Client: The target is a DUF3575 domain-containing protein from Flavobacterium, possibly just one domain of it: MKKIYVLFLLSAHTIFAQDFSVEKSTFSFQTGLVGFWLNNESRLSDKFTLRTEIGLDVFTQKDNDKNPDFDALVPVITFEPRWYYNLEKRGTDGKNIHNNAANFVTLMVSYRPDWFVITGVENAYLNHQVAVVPKWGIKRNIGKSDFNYELGAGLGYNFMLNKKHSFDDSGEVWLDLHARIGYTFKSSRKK

The starting design is a 63-residue minibinder: EDHSFLRLLRILSRVLVVLVVAYKNGLSREQIKIAVFVAFVQIAIEDEIEEEEEEERRRRRRR

Computed backbone of the complex, before any changes:
Amino acid sequence: MKKIYVLFLLSAHTIFAQDFSVEKSTFSFQTGLVGFWLNNESRLSDKFTLRTEIGLDVFTQKDNDKNPDFDALVPVITFEPRWYYNLEKRGTDGKNIHNNAANFVTLMVSYRPDWFVITGVENAYLNHQVAVVPKWGIKRNIGKSDFNYELGAGLGYNFMLNKKHSFDDSGEVWLDLHARIGYTFKSSRKK
Amino acid sequence: EDHSFLRLLRILSRVLVVLVVAYKNGLSREQIKIAVFVAFVQIAIEDEIEEEEEEERRRRRRR
């Protein structure tokens, strides 16, 4: 029965390889420079997730960026398929990979609706817009806790969809700098 | 050893210092974003160095 021993050895080898996978589902709260975010990250495969995020972000579409007297908080909805390309290597090296702590690449798609603006400027409005940003980043846990930080950067395009006085066709280059601190909590856990 | 709380405080205080210094020097909002991003890069590099040092100590303590 030598074939049975080979199958058993292959099964044991496969079991060790399967320990290095993204989490099935995580929920996190994050805050950045000025902003508040809730996200879910759901497993698509061992190294791929879909991140779905909602939040409020600071928006500065105005021309004057010198010490403005007002900030605008705007709603944002984001979808990010993420590839955690070094998760297996980090796991093999004995590093902390809990809650998807690894490096990733993604295509970020962010929608900013024109539902509301939180600001002190009277009669302020925003055109709703979509940003499409290829992005690289890292996610790391803080010690052995469920607190984390992320950093990343991407360069893409932002499209204005609602065009008051719309003779400027503005897709514009969009630089996305990503820096966040957060906490990951699991909403349901199987025994 | 669980140093998670001290690590969190170190990160938060470093970010706060960057924000205070940037505000006092009148940096633009974009310059503040860059300064905070650089602070996070420095934190990530320090964590990577600490992870490599811890791994090296485990190899030296090997049985």

Where does it sit?

Consultant: Its two helices meet target strands carrying Y149, L151, L177 and I181, loops around L33, K95 and I142, and a helical stretch with R90 and D93. Every structure and binding verdict here is computed rather than measured.

Client: The first candidate is S28N/V41I. Binder S28, in a loop, has no steady target contact, and V41, in helix 2, touches target L151. Explain what this does to binding.

Consultant: It leaves predicted binding about unchanged. N28 stays clear and I41 still meets target L151, apparently with room for the extra methyl. The starting design remains the current lead.

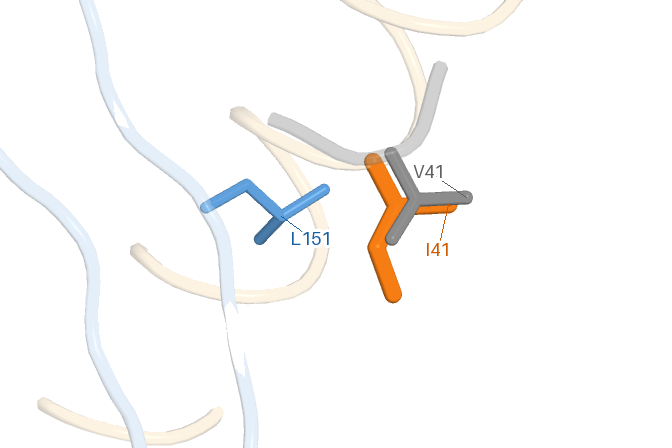
V41I beside target L151, with the old side chain gray, the new one orange and target residues blue. Here and below, any dashes link polar atoms that lie close in one sampled model; the discussion ignores those that don't recur across predictions.

Client: In helix 2, E30 has no regular partner, while F37 lies against target L151, G152 and L177. Classify the effect of E30Q/F37I on binding.

Consultant: Sharply decreased, by prediction, with no reliable placement of the binder. Isoleucine may not cover the flat patch at target G152 as a ring does, though E30Q could contribute.

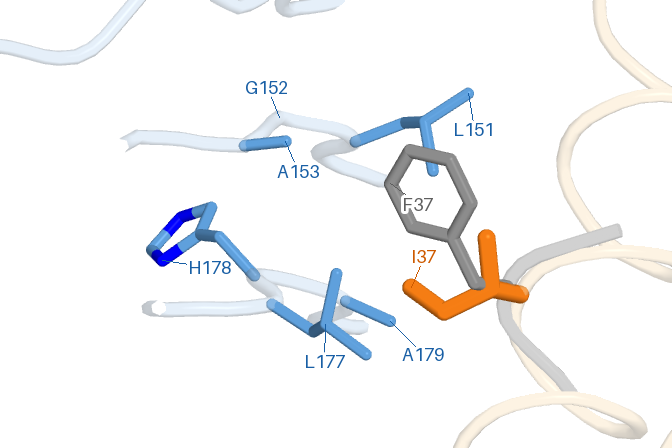
F37I with target L151, G152, L177 and their neighbors.

Client: Neither I32 in helix 2 nor the terminal R63 holds a target contact. Is I32R/R63Q deleterious?

Consultant: No, it is predicted to be advantageous, and becomes the current lead. Neither new residue engages the target steadily, so contacts don't explain the gain.

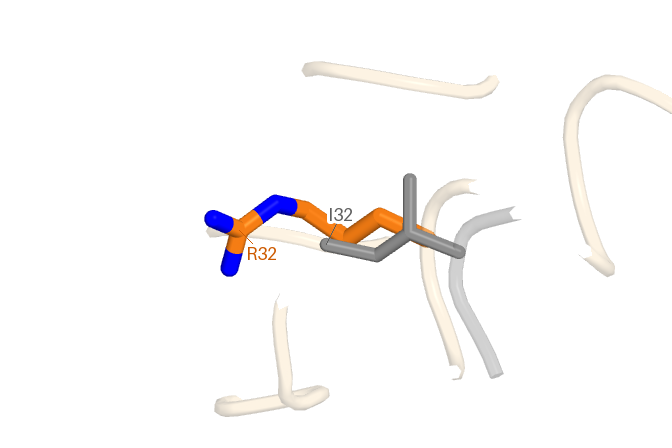
I32R, with no target residue near enough to draw.

Client: In helix 2, R29 forms a salt bridge with target D71, and E52 with target K95. What is the expected outcome of R29Y/E52D?

Consultant: Probably improved binding. Y29 gives up the bridge and rests against target L33 and V58, while D52 keeps its pairing. An aromatic ring plausibly suits that hydrophobic spot, but neither replacement is tested alone. Both enter the current lead.

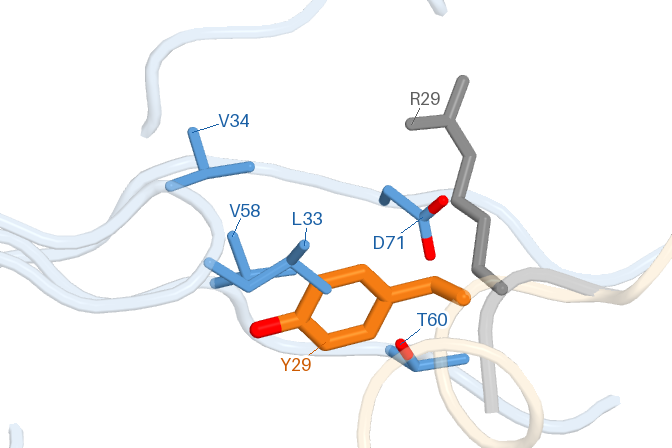
R29Y among target L33, V34, V58, T60 and D71.

Client: D47, in helix 2, touches and hydrogen-bonds to target Y149. Is D47N worse than the current lead?

Consultant: Yes, it is modelled as worse. N47 keeps the hydrogen bond but loses the packing, and binder E48 loses its bridge to target K95. The negative charge may help seat the helix near this basic region.

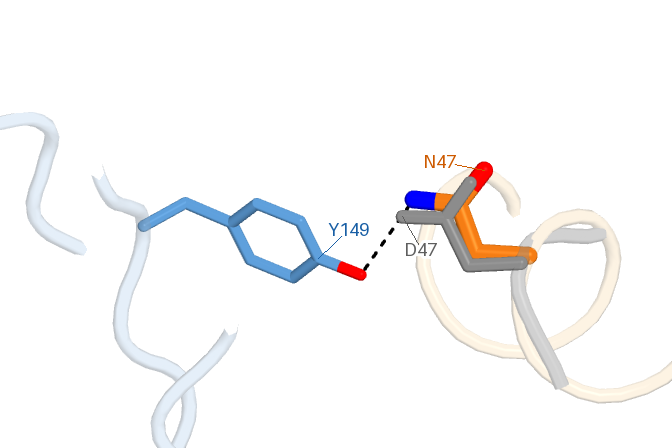
D47N beside target Y149.

Client: Also in helix 2, V36 grazes target A179, and E55 lies against the like-charged target D93. Explain what V36N/E55Y does.

Consultant: Computed binding stays about level. N36 only brushes target L33 and A179, and Y55 rests on D93 without the repulsion. Any relief may be offset by the other replacement or by contacts lost elsewhere. The current lead stands.

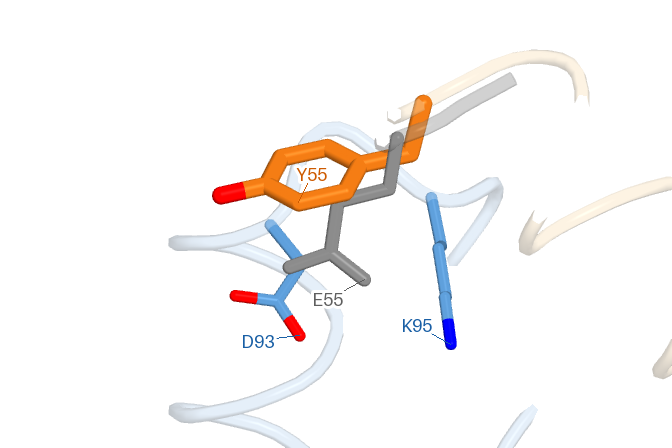
E55Y near target D93 and K95.

Client: S4, in helix 1, hydrogen-bonds to the backbone of target K144, and R32 just reaches target L33. How would you classify S4H/R32I?

Consultant: Predicted binding is decreased. H4 trades the hydrogen bond for contact with target S145, I32 leans on target L33, and binder D47 loses its packing with target Y149. Either replacement could be responsible.

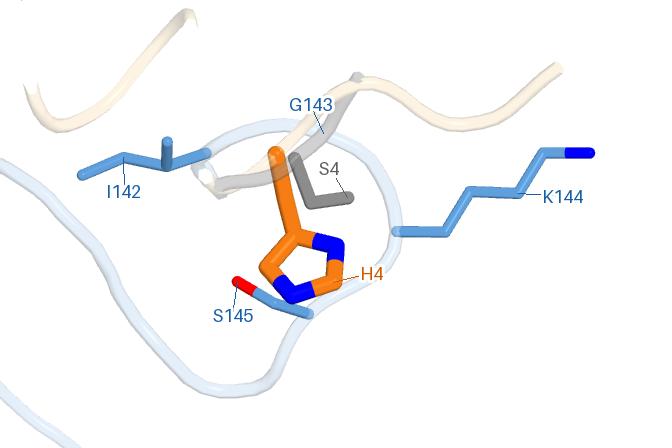
S4H beside target I142, G143, K144 and S145.

Client: Is S4Y, replacing that same hydrogen-bonding serine on its own, deleterious?

Consultant: No, it is neutral in the prediction, and the current lead stays. Y4 lies against target S145 and F147, which may repay the lost bond. That hints that R32I contributes to the previous loss, although histidine and tyrosine need not behave alike.

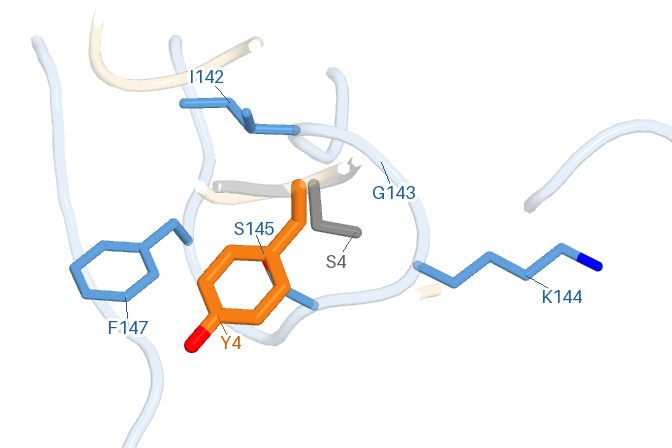
S4Y with the target's I142 to S145 loop and F147.

Client: I11, in helix 1, contacts target I142 and I181. E51, in helix 2, bridges to target R90 and touches K95. What should I expect from I11A/E51D?

Consultant: Probably much diminished binding, and the modelled arrangement becomes uncertain. Both side chains shorten, so lost hydrophobic cover, an overstretched salt bridge or both could be the cause.

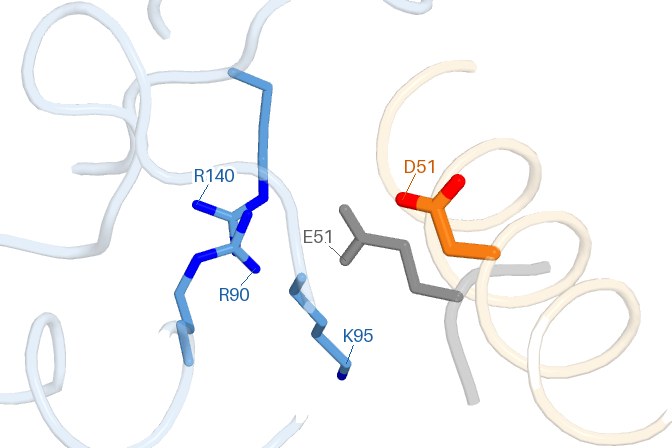
E51D near target R90, K95 and R140.

Client: F40, midway along helix 2, spans target Y149, L151, A179 and I181. Is F40V worse than the current lead?

Consultant: Yes, far worse by prediction. V40 keeps target Y149 and L151 but no longer reaches A179 or I181. Being hydrophobic seems insufficient without the size to span both strands.

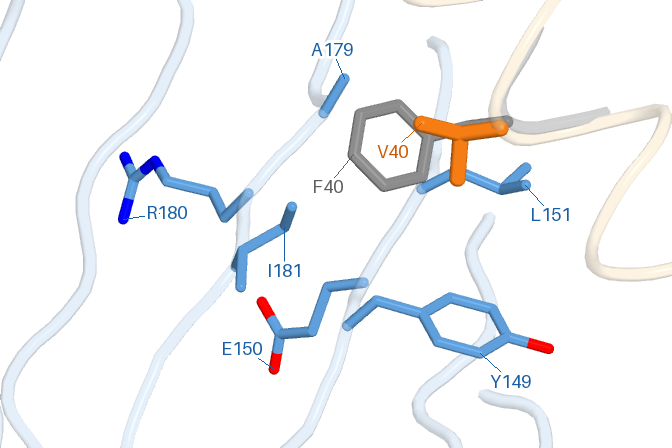
F40V facing target Y149, L151, A179 and I181.

Client: K33, in helix 2, lies along target L177, and F40 covers the patch just described. Explain what K33Q/F40K does.

Consultant: It severely impairs predicted binding, leaving no dependable pose. Lysine would put a charge on a hydrophobic surface and remove the ring, a likely cause, though K33Q may add to it.

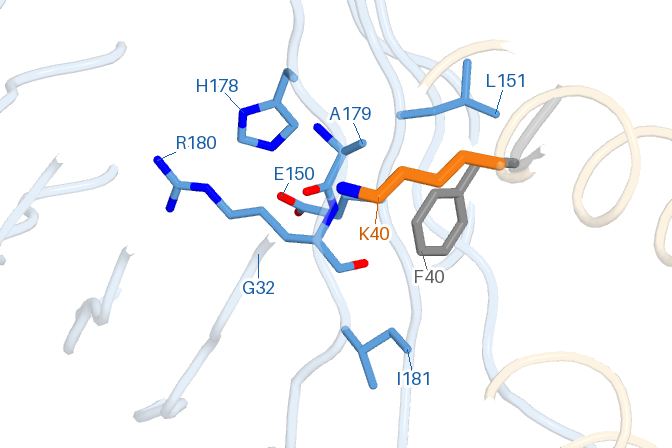
F40K, laid onto the earlier design's pose, near target L151, A179 and I181.

Client: R7, in helix 1, skims target I142 and G143, and K33 touches target L177. Classify R7V/K33L.

Consultant: Computed binding is greatly decreased. V7 meets target I142 and the new leucine keeps L177, so local contacts explain little. Removing two positive charges from the binder may matter.

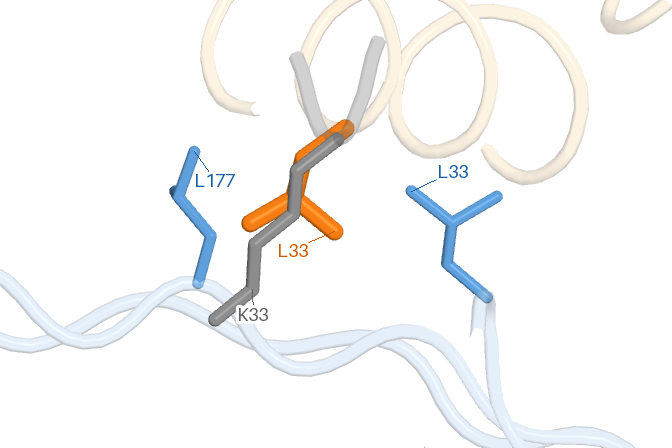
K33L near target L33 and L177.

Client: L12, in helix 1, makes only glancing contact with target I181. Is L12A deleterious?

Consultant: Yes, it is predicted to be deleterious. A12 has no steady target contact. So little is lost directly that the leucine may also be supporting the binder's own fold.

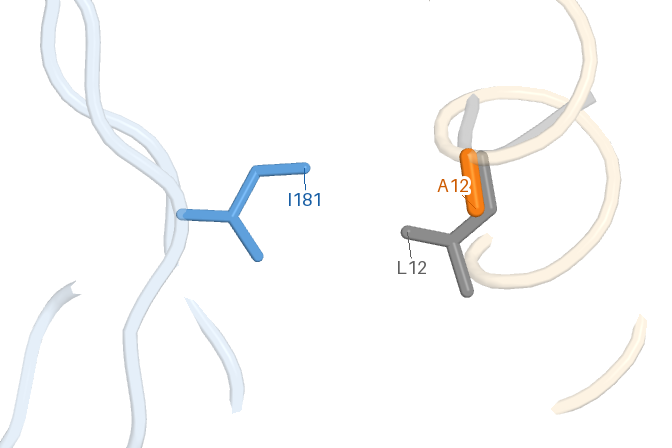
L12A near target I181.

Client: L8, in helix 1, nestles against target I142 and F147, and A44, in helix 2, against target Y149. What is the expected outcome of L8W/A44M?

Consultant: Probably far weaker binding, with no trustworthy docked structure. Both replacements add bulk where the surfaces already meet, so crowding at either position is plausible.

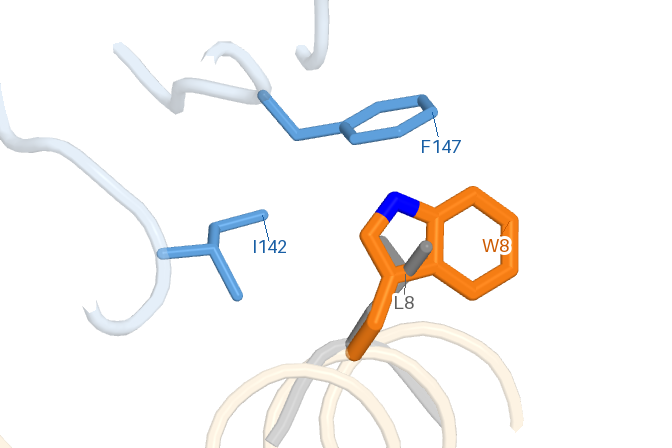
L8W beside target I142 and F147.

Client: R32 sits at the fringe of target L33. Is R32M worse than the current lead?

Consultant: No, their predictions are comparable, and we keep arginine. M32 makes the same faint contact, suggesting that positive charge is not essential here.

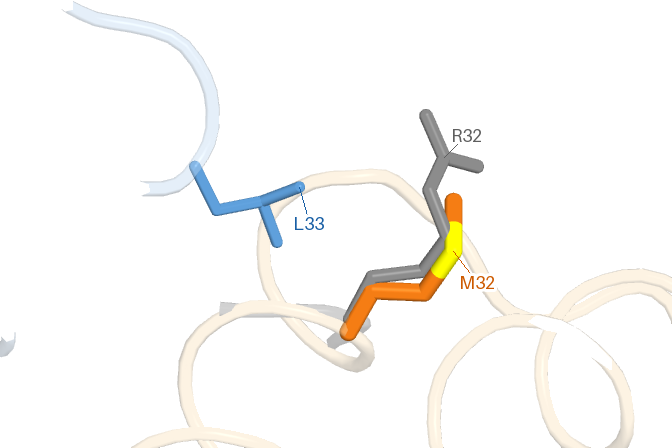
R32M near target L33.

Client: E55 still sits against the acidic target D93. Explain what E55V does.

Consultant: It enhances predicted binding and joins the current lead. V55 touches target D93 and K95. Removing the repulsion probably helps, even though binder R58 loses contacts nearby. Tyrosine also removes that charge without a net gain, but it is bulkier and comes paired with V36N.

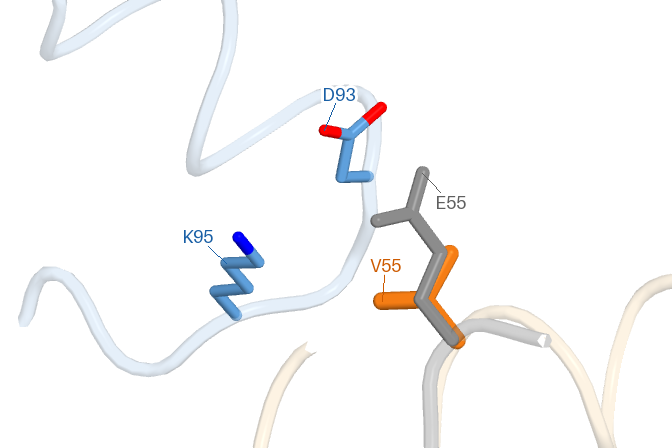
E55V beside target D93 and K95.

Client: In helix 2, I34 hardly reaches target L177, and V41 contacts target L151. Classify I34V/V41I.

Consultant: Essentially unchanged in the prediction, so neither is kept. V34 now rests on target L177 and I41 on L151. These similar hydrophobic side chains appear interchangeable here.

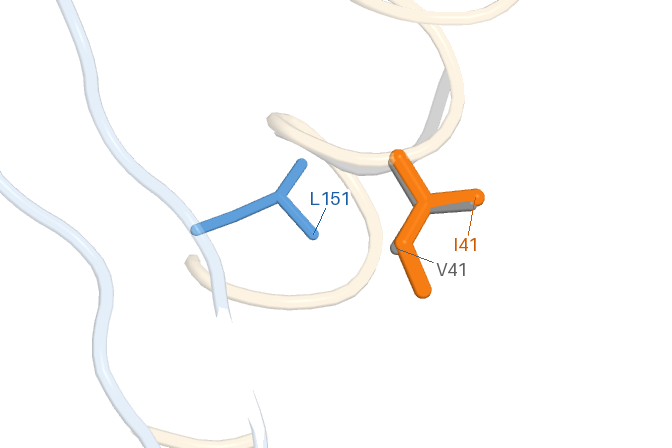
V41I against target L151.

Client: Which design is best overall?

Consultant: The one carrying R29Y/I32R/E52D/E55V/R63Q, which has a confidently modelled interface and is predicted to bind far better than the start: EDHSFLRLLRILSRVLVVLVVAYKNGLSYEQRKIAVFVAFVQIAIEDEIEEDEEVERRRRRRQ

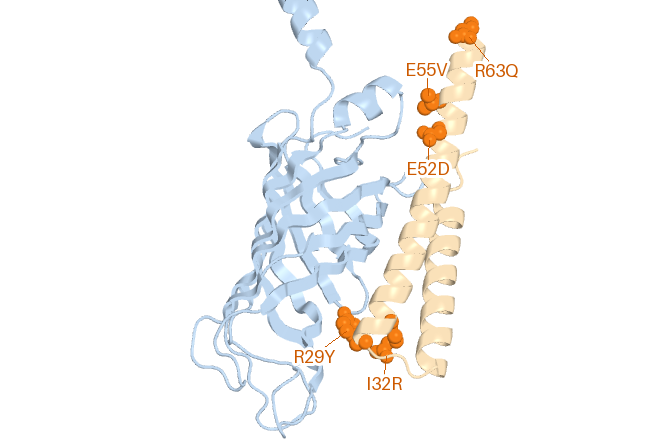
The final complex, with the target pale blue, the binder pale orange and the side chains that differ from the start as orange spheres.

Client: What does this target want from a binder?

Consultant: The predictions favor a hydrophobic center, with binder F40 spanning target Y149, L151, A179 and I181, and valine or isoleucine at binder 41. They favor keeping binder L12, and an acid at binder 47 beside target Y149. Evidence from paired replacements also supports binder F37 over target G152, L8 and I11 by target I142, a small A44, and Y29 against target L33 and V58.

At the charged edge, the best design pairs binder E48, E51 and D52 with target R140, R90 and K95, while the predictions prefer uncharged valine to glutamate at binder 55, beside target D93. Binder 4 accepts serine or tyrosine, and 32 arginine or methionine. The predictions argue against shrinking or charging the central aromatic positions, adding bulk at binder 8 and 44 together, or making both R7 and K33 hydrophobic.